# Exploring a minibinder's interface with a glyoxalase-like protein

The surface this binder covers has an acidic helix on one side, strands bearing aromatic side chains on the other, and a loop with methionine and tryptophan between them. It belongs to a glyoxalase-like domain-containing protein from Bacilli.

Target sequence: MYKLDHIVHFVESPEKLIEQTKNIGLYTVPGGKHDMWGTYNSLCYFGLSYIEYIGIFDEELYLDSAKEPFTLHETYLKRNRRNGFNRIALRTNSIEEDAKRLRALGLSVFGPQNFSRTRPDGSVVKWKLLHFGFQEQDLDLPFLIEWEGEDQERYEELKQLGTIKNHPLGNLKIKEISFSVPNLKIAEKWAGLFEYKVEKSDTCMKLIAPEYELTFNKKDSSPSEISHVTISGSNEEKEIVIENGKYIFVK

The 67-residue minibinder meets it through helices 3 and 4, a short loop and a C-terminal tail.

Starting binder: MSEVLKKLNAEEKEVYRRAMELQDQADDTDEFFAKVRENLSKKEQIILYRIMRKRLRNGYVLKYFSM

The two are predicted to dock like this:
């Protein structure tokens, strides 16, 4: 069963999101530079899941990296570099097995790619990424990430480092990611690929996991995209738009 | 040198060699990439990062990586 790892949200200046989200009751921290892709980010955690506010710091490095298929960098380029929600990442603890399974299902699969970072204190963080897709697709699939180590230990480390702190707005969780799609067959495909439990009606399909759900709403004339993110546990109900990305806070 | 180098052309090998020297001078990932930005031209950086992206599927190319 895949957990939600993060949501990718392209913005003009990730560092400005720290104060911008603070003004609406959220705690966001600086992330890092990704020189290999010409991007950098800031991070807003909801438990061990997070929103990645990502932007470009180096045009040439970014454009070269965006040639890699099925990446969030390619997705942003294909969408004419419009800021907003890009893709989601799902967390796995079996990424090598996932790669084999997805290849057997006929997808083009790239990776797993192995990453590490040495922090200034000498500690090492390691993770793996898997990118995949169909040769022709309307909505880019989630990508997969596997972090080295146990989730609970990683969570406690991030709390100790100050990366994860309470939000003034409440004990917040990412509850739902909603999509607009011209055809619910996209949702059926995702449900099969990632083994979600399904609730379906004529115009809506929900892919259900223990702590979150993906909701697909049929919209005949709309391009396939993430339409909004719903965050539960808020002290007040409100709707906020950050650079074309809509967030709905509910109690 | 590793099996990674067997598949590189002469220019790629020289860029990789220079990156290894910068890696030896760095104590963490941020310092490594700062040295790369300071000491390699943009063309050389593009070459380096193509090498790194291509070889990540086959294991680590350099000890310092960033996402």
């Amino acid at each position: 069963m895949y957990k939600l790892d993060h949501i990718v949200h392209f913005v003009e200046s990730p560092e400005k999101l720290i104060e911008q989200t603070k003004n609406i009751g959220l705690y966001t921290v600086p992330g890092g530079k990704h020189d290999m892709w010409g991007t950098y980010n800031s991070l807003c955690y909801f438990g061990l899941s997070y929103i990645e506010y990502i932007g470009i710091f180096d045009e040439e490095l970014y454009l070269d990296s965006a040639k890699e298929p099925f990446t969030l960098h390619e997705t942003y380029l294909k969408r004419n570099r419009r800021n907003g929600f890009n893709r989601i990442a799902l967390r796995t603890n079996s990424i090598e097995e996932d790669a084999k399974r997805l290849r057997a299902l006929g997808l083009s699969v790239f990776g797993p790619q192995n990453f590490s970072r040495t922090r200034p204190d000498g500690s090492v963080v390691k993770w793996k990424l898997l990118h995949f897709g169909f040769q022709e697709q309307d909505l880019d699939l989630p990508f997969l990430i596997e972090w080295e180590g146990e989730d609970q230990e990683r969570y406690e480390e991030l709390k100790q480092l100050g990366t994860i702190k309470n939000h003034p707005l409440g004990n917040l969780k990412i509850k739902e990611i909603s999509f607009s799609v011209p055809n619910l067959k996209i949702a059926e495909k995702w449900a099969g690929l990632f083994e979600y439990k399904v609730e379906k009606s004529d115009t809506c399909m929900k892919l259900i996991a223990p702590e979150y759900e993906l909701t697909f709403n049929k919209k005949d004339s709309s391009p396939s995209e993430i339409s909004h993110v719903t965050i539960s546990g808020s002290n007040e109900e409100k709707e906020i738009v950050i650079e074309n990305g809509k967030y709905i806070f509910v109690k | 040198m590793s099996e990674v180098l067997k598949k590189l052309n002469a220019e790629e090998k020289e860029v990789y060699r220079r990156a290894m020297e910068l890696q030896d001078q760095a104590d963490d990932t941020d310092e490594f990439f700062a040295k790369v930005r300071e000491n390699l031209s943009k063309k050389e950086q593009i070459i380096l990062y193509r090498i790194m992206r291509k070889r990540l599927r086959n294991g680590y190319v350099l000890k310092y990586f960033s996402m």

Every structure and binding effect here comes from computation rather than measurement. Each round edits the current lead, the best design so far, and is judged against it.

## The helices and the central loop

Round 1 puts lysine in place of Arg37, a helix 3 residue that forms a salt bridge with target Asp35 near target Lys33. Does this variant lose affinity?

Result: Yes, predicted affinity falls sharply, and the edit is dropped. Lysine keeps the bridge, but binder Asp28 and Thr29 lose packing against the target. Arginine's longer reach may help seat that neighboring stretch.

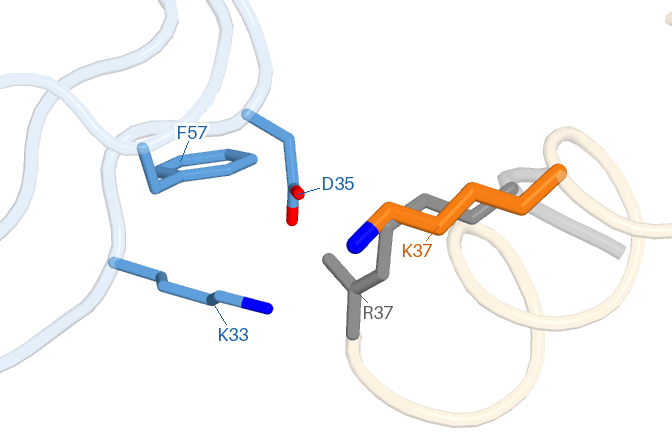
Lysine in place of Arg37 near target Lys33 and Asp35, with the old side chain gray, the new one orange and target residues blue. Dashes in these pictures mark polar contacts in a single prediction; the discussion ignores those that don't recur across predictions.

Round 2 puts asparagine in place of Leu56 and threonine in place of Met67. The helix 4 leucine rests against target Met36, Gln113 and Phe115, and the terminal methionine against target Trp127. Does the binder hold on any differently?

Result: Yes, its predicted hold is far weaker, and neither edit stays. No reliable bound arrangement emerges. Losing hydrophobic contact is a plausible cause, though either edit could be responsible.

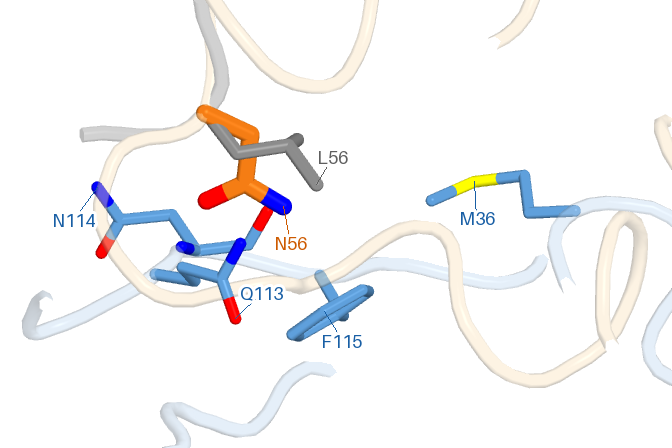
Asparagine in place of Leu56, overlaid on the earlier pose beside target Met36, Gln113 and Phe115.

## The binder's loops

Round 3 tries glutamate in place of Tyr60, which follows helix 4 and only grazes target Asn114. Is there any binding benefit?

Result: Yes, a predicted benefit, and this variant becomes the current lead. Glutamate also just grazes Asn114, while binder Phe33 gains contact with target Met36. The local contacts do not explain the gain.

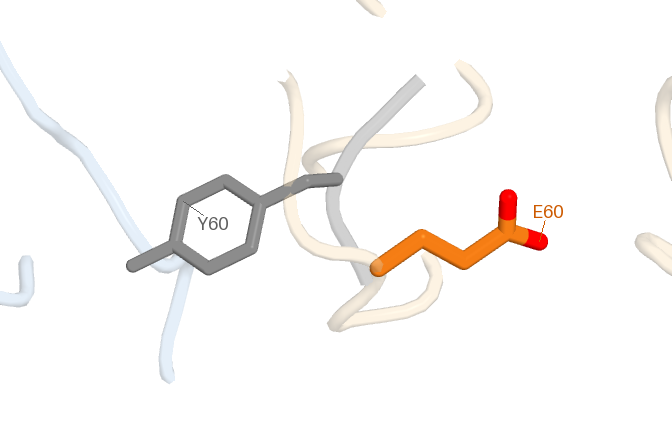
Glutamate in place of Tyr60, with the old binder overlaid on the new pose.

Round 4 puts tyrosine in place of Asp28, a loop residue lying against target Thr118, Arg119 and Pro120. Is this a stronger binder?

Result: No, it is predicted to bind about as well, so aspartate stays. Tyrosine touches the same residues, suggesting that charge matters little here.

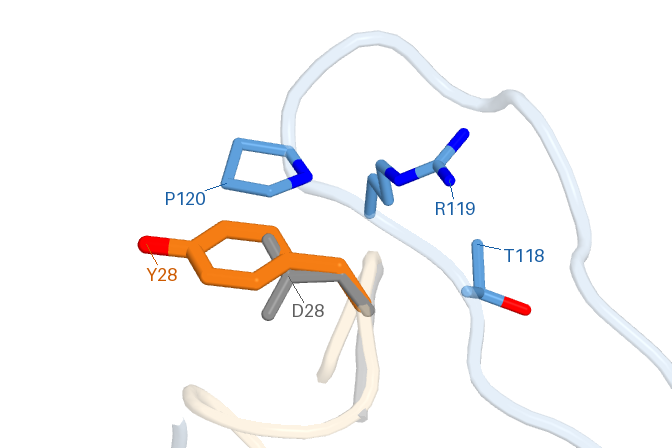
Tyrosine in place of Asp28 beside target Thr118, Arg119 and Pro120.

## Helix 4 and the tail

Round 5 places valine at Gln45 and leucine in place of Arg57. The glutamine brushes target Leu61; the arginine pairs with target Glu68 and leans on target Phe110. Would these edits disrupt binding?

Result: Yes, modelled binding is weaker, and both are dropped. Leucine touches target Gln113 instead of arginine's partners, and helix 4 loses some packing along the acidic helix. The missing salt bridge may contribute, but the edits are not separated here.

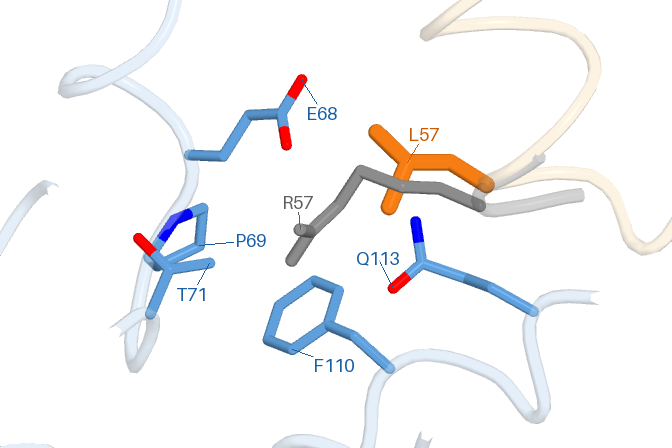
Leucine in place of Arg57 near target Glu68, Phe110 and Gln113.

Round 6 tries lysine in place of Ile46, which touches target Asp64, and glutamine in place of Met67, which sits among target Trp37, Phe115, Trp127 and Leu129. Does the variant lose affinity?

Result: No, predicted affinity is preserved, and the current lead stands. Lysine adds a salt bridge to target Glu60. Glutamine keeps most of methionine's neighbors, and its backbone hydrogen-bonds to target His34. Packing lost elsewhere may offset these gains.

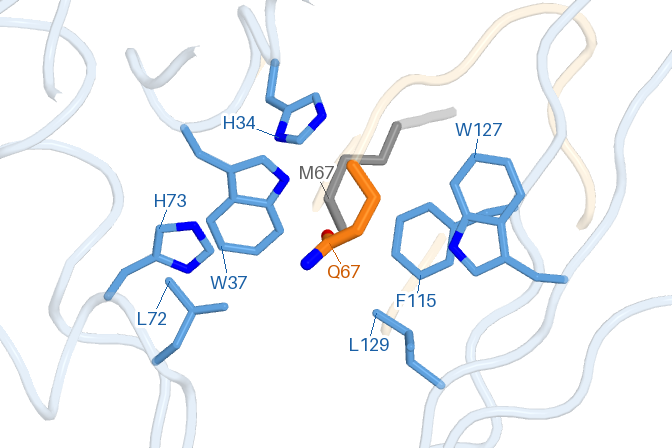
Glutamine in place of Met67 among target His34, Phe115, Trp127 and Leu129.

Round 7 puts arginine in place of Met67, within that same hydrophobic cluster. Does the binder's hold change?

Result: Not really; the computed hold is much as before, and methionine stays. Arginine forms a salt bridge with target Glu52 but leaves target Trp37 and Leu129, apparently an even trade.

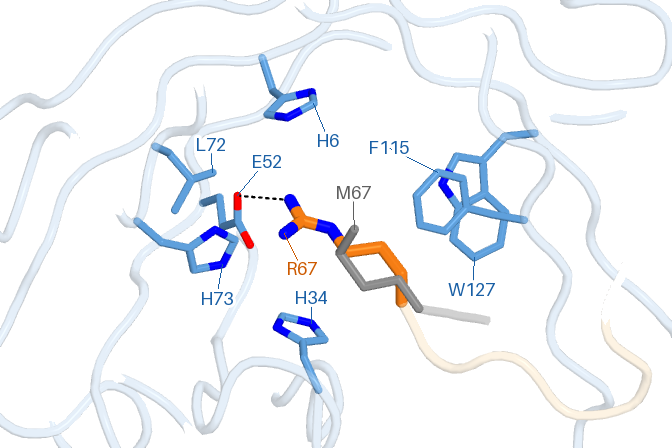
Arginine in place of Met67 near target Glu52, Phe115 and Trp127.

Round 8 tries phenylalanine in place of the binder's Glu60, which lightly touches target Asn114. Does binding benefit?

Result: No, it is a large predicted liability, so glutamate remains. Phenylalanine finds no steady partner, and binder Gly59 and Val61 lose contact with target Asn114. Since glutamate outranks both aromatic residues, this loop may sit best with a strongly polar side chain.

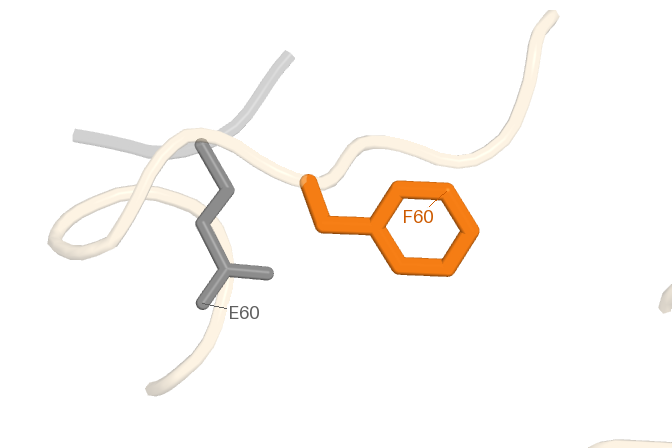
Phenylalanine in place of Glu60, with the old binder overlaid on the new pose.

## Along the contact helices

Round 9 combines tyrosine in place of Leu56 with threonine in place of Arg57. The leucine contacts target Met36, Gln113 and Phe115, and the arginine target Glu68 and Phe110. Is this a stronger binder?

Result: No, it is predicted to be far weaker and is set aside. Both new residues only skim the target. Tyrosine may fit poorly in leucine's space, and threonine cannot form the salt bridge.

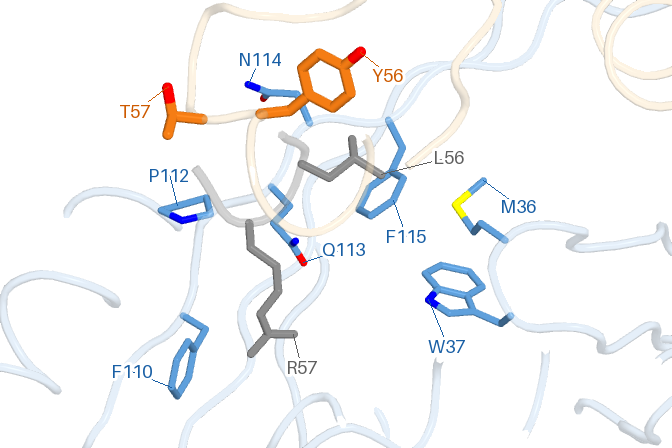
Tyrosine in place of Leu56 and threonine in place of Arg57, near target Met36, Phe110, Gln113 and Phe115.

Round 10 puts tryptophan in place of Arg37, the partner of target Asp35, and glutamine in place of Arg53. The latter arginine bridges target Asp64 and Glu68 and hydrogen-bonds to the backbone of target Met36. Would this disrupt binding?

Result: Yes, predicted binding is severely disrupted, and both arginines stay. The variant cannot be placed on the target with confidence. Removing positive charges that face acidic residues is a likely cause, though each edit's share is unknown.

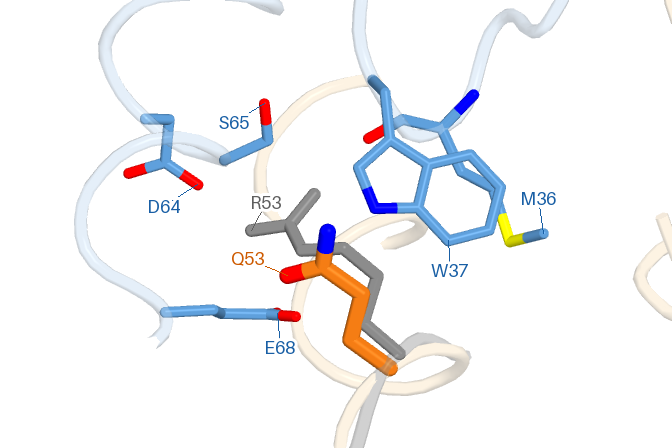
Glutamine in place of Arg53, overlaid on the earlier pose near target Met36, Asp64 and Glu68.

Round 11 tests threonine in place of Arg57 alone, replacing the side chain that meets target Glu68 and Phe110. Is affinity lost?

Result: Yes, predicted affinity drops steeply, and the edit is discarded. The bound arrangement is uncertain. This edit is damaging even without round 9's tyrosine, suggesting that arginine's length and charge matter.

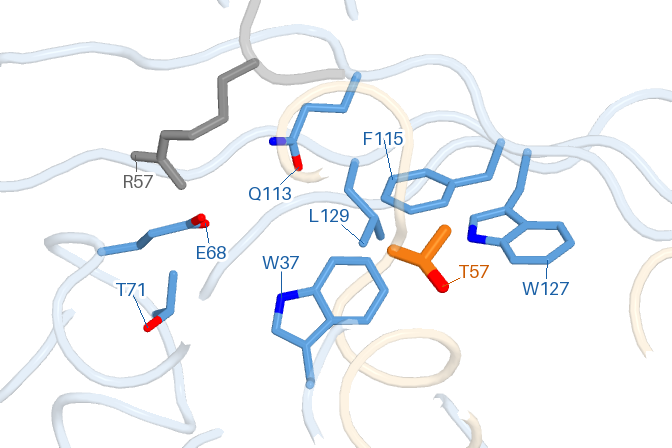
Threonine in place of Arg57, overlaid on the earlier pose near target Glu68, Gln113 and Phe115.

Round 12 puts glycine in place of Gln45, which makes glancing contact with target Leu61. Does the binder hold on differently?

Result: Yes, its modelled hold weakens, so glutamine stays. Glycine makes no lasting target contact. Both glycine and round 5's valine favor helices less than glutamine does, so the cost may lie in helix 4's stability.

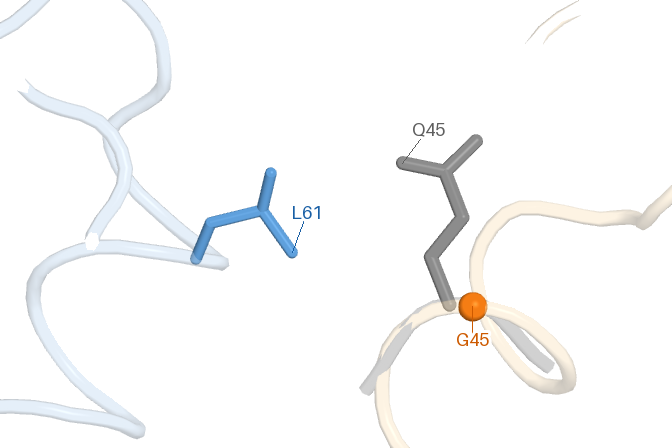
Glycine in place of Gln45 beside target Leu61.

## The chain ends and the strand edge

Round 13 puts alanine in place of Phe65 and threonine in place of Ser66. In the current lead, both tail residues scarcely reach target Met36. Is there any binding benefit?

Result: Yes, a predicted benefit, and both edits join the current lead. Ala65 makes a backbone hydrogen bond with target Ser116. Thr66 hydrogen-bonds to target His34 and Trp37 and nestles against target Arg117 and Trp127. Binder Met67 exchanges target Trp127 for Thr71, His73 and His131. The pair seems to seat the tail more closely, though neither edit can take sole credit.

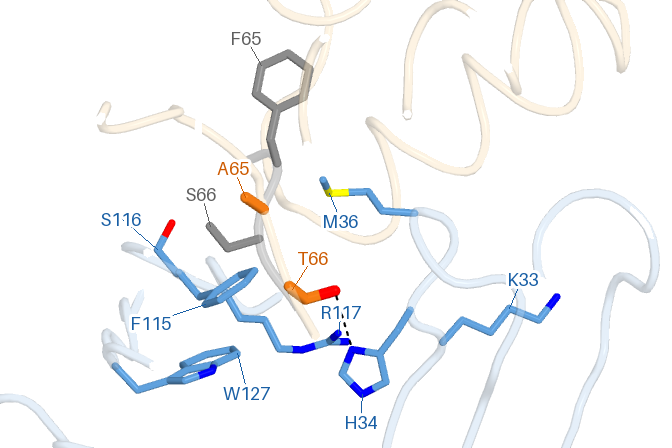
Alanine in place of Phe65 and threonine in place of Ser66, near target His34, Ser116, Arg117 and Trp127.

Round 14 tries phenylalanine in place of both Asp28, which touches target Thr118 and Pro120, and Met67, whose target neighbors include Trp37, His73 and Phe115. Is this a stronger binder?

Result: No, it is expected to bind about as well, and neither edit is kept. Phe28 adds target Arg119, while Phe67 occupies much the same pocket as methionine. Both sites appear to have room for a ring.

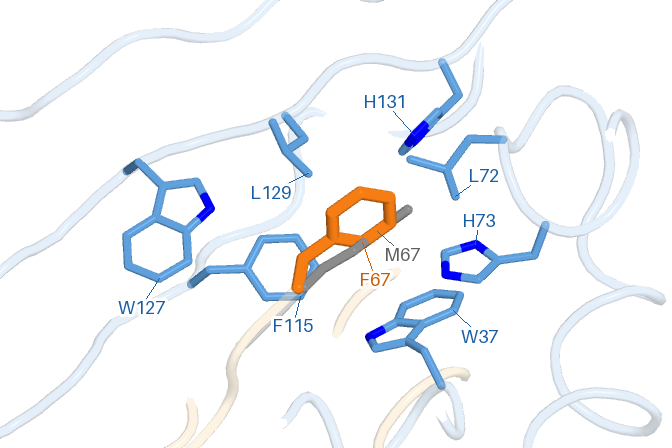
Phenylalanine in place of Met67 among target Trp37, His73, Phe115 and Leu129.

Round 15 puts glutamate in place of Met1, which has no consistent contact with the target. Would this disrupt binding?

Result: No, predicted binding looks undisturbed, and the current lead stands. Binder Tyr64 gains contact with target Thr118, but glutamate finds no partner, probably because it lies outside the interface.

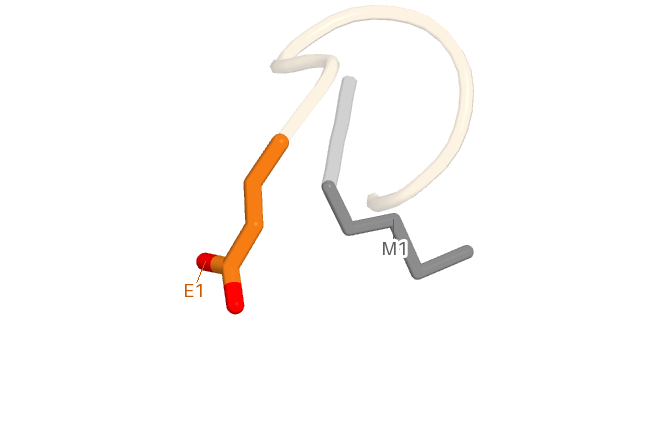
Glutamate in place of the binder's Met1.

## What this target wants

The best design overall carries Glu60, Ala65 and Thr66, and its predicted binding is far better than the starting design's.

Final binder: MSEVLKKLNAEEKEVYRRAMELQDQADDTDEFFAKVRENLSKKEQIILYRIMRKRLRNGEVLKYATM

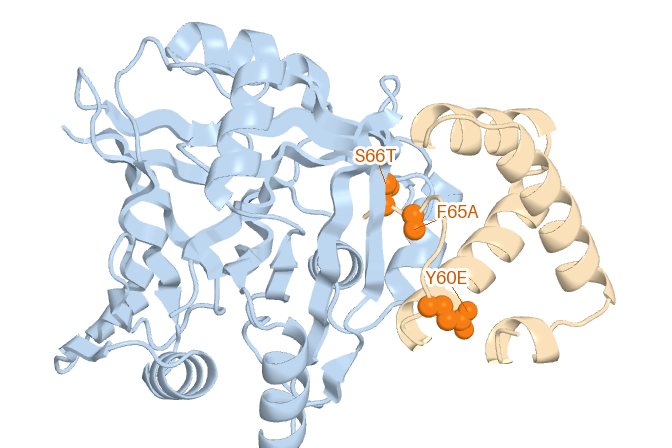
The final complex, with the target pale blue, the binder pale orange and side chains that differ from the start as orange spheres.

The predictions favor long, positive side chains facing the target's acids: binder Arg37 at target Asp35, and binder Arg53 and Arg57 along target Asp64 and Glu68. The evidence is clearest for positions 37 and 57, each edited alone. They also favor keeping binder Leu56 against target Phe115, though it is only changed alongside other residues.

On the binder's tail, they favor glutamate at 60 and the compact Ala65 and Thr66 pair. Positions 28 and 67 accept varied side chains, although one paired variant with threonine at 67 fares badly. The modelled liabilities to avoid are lysine at 37, glycine at 45, a short neutral residue at 57 and an aromatic ring at 60.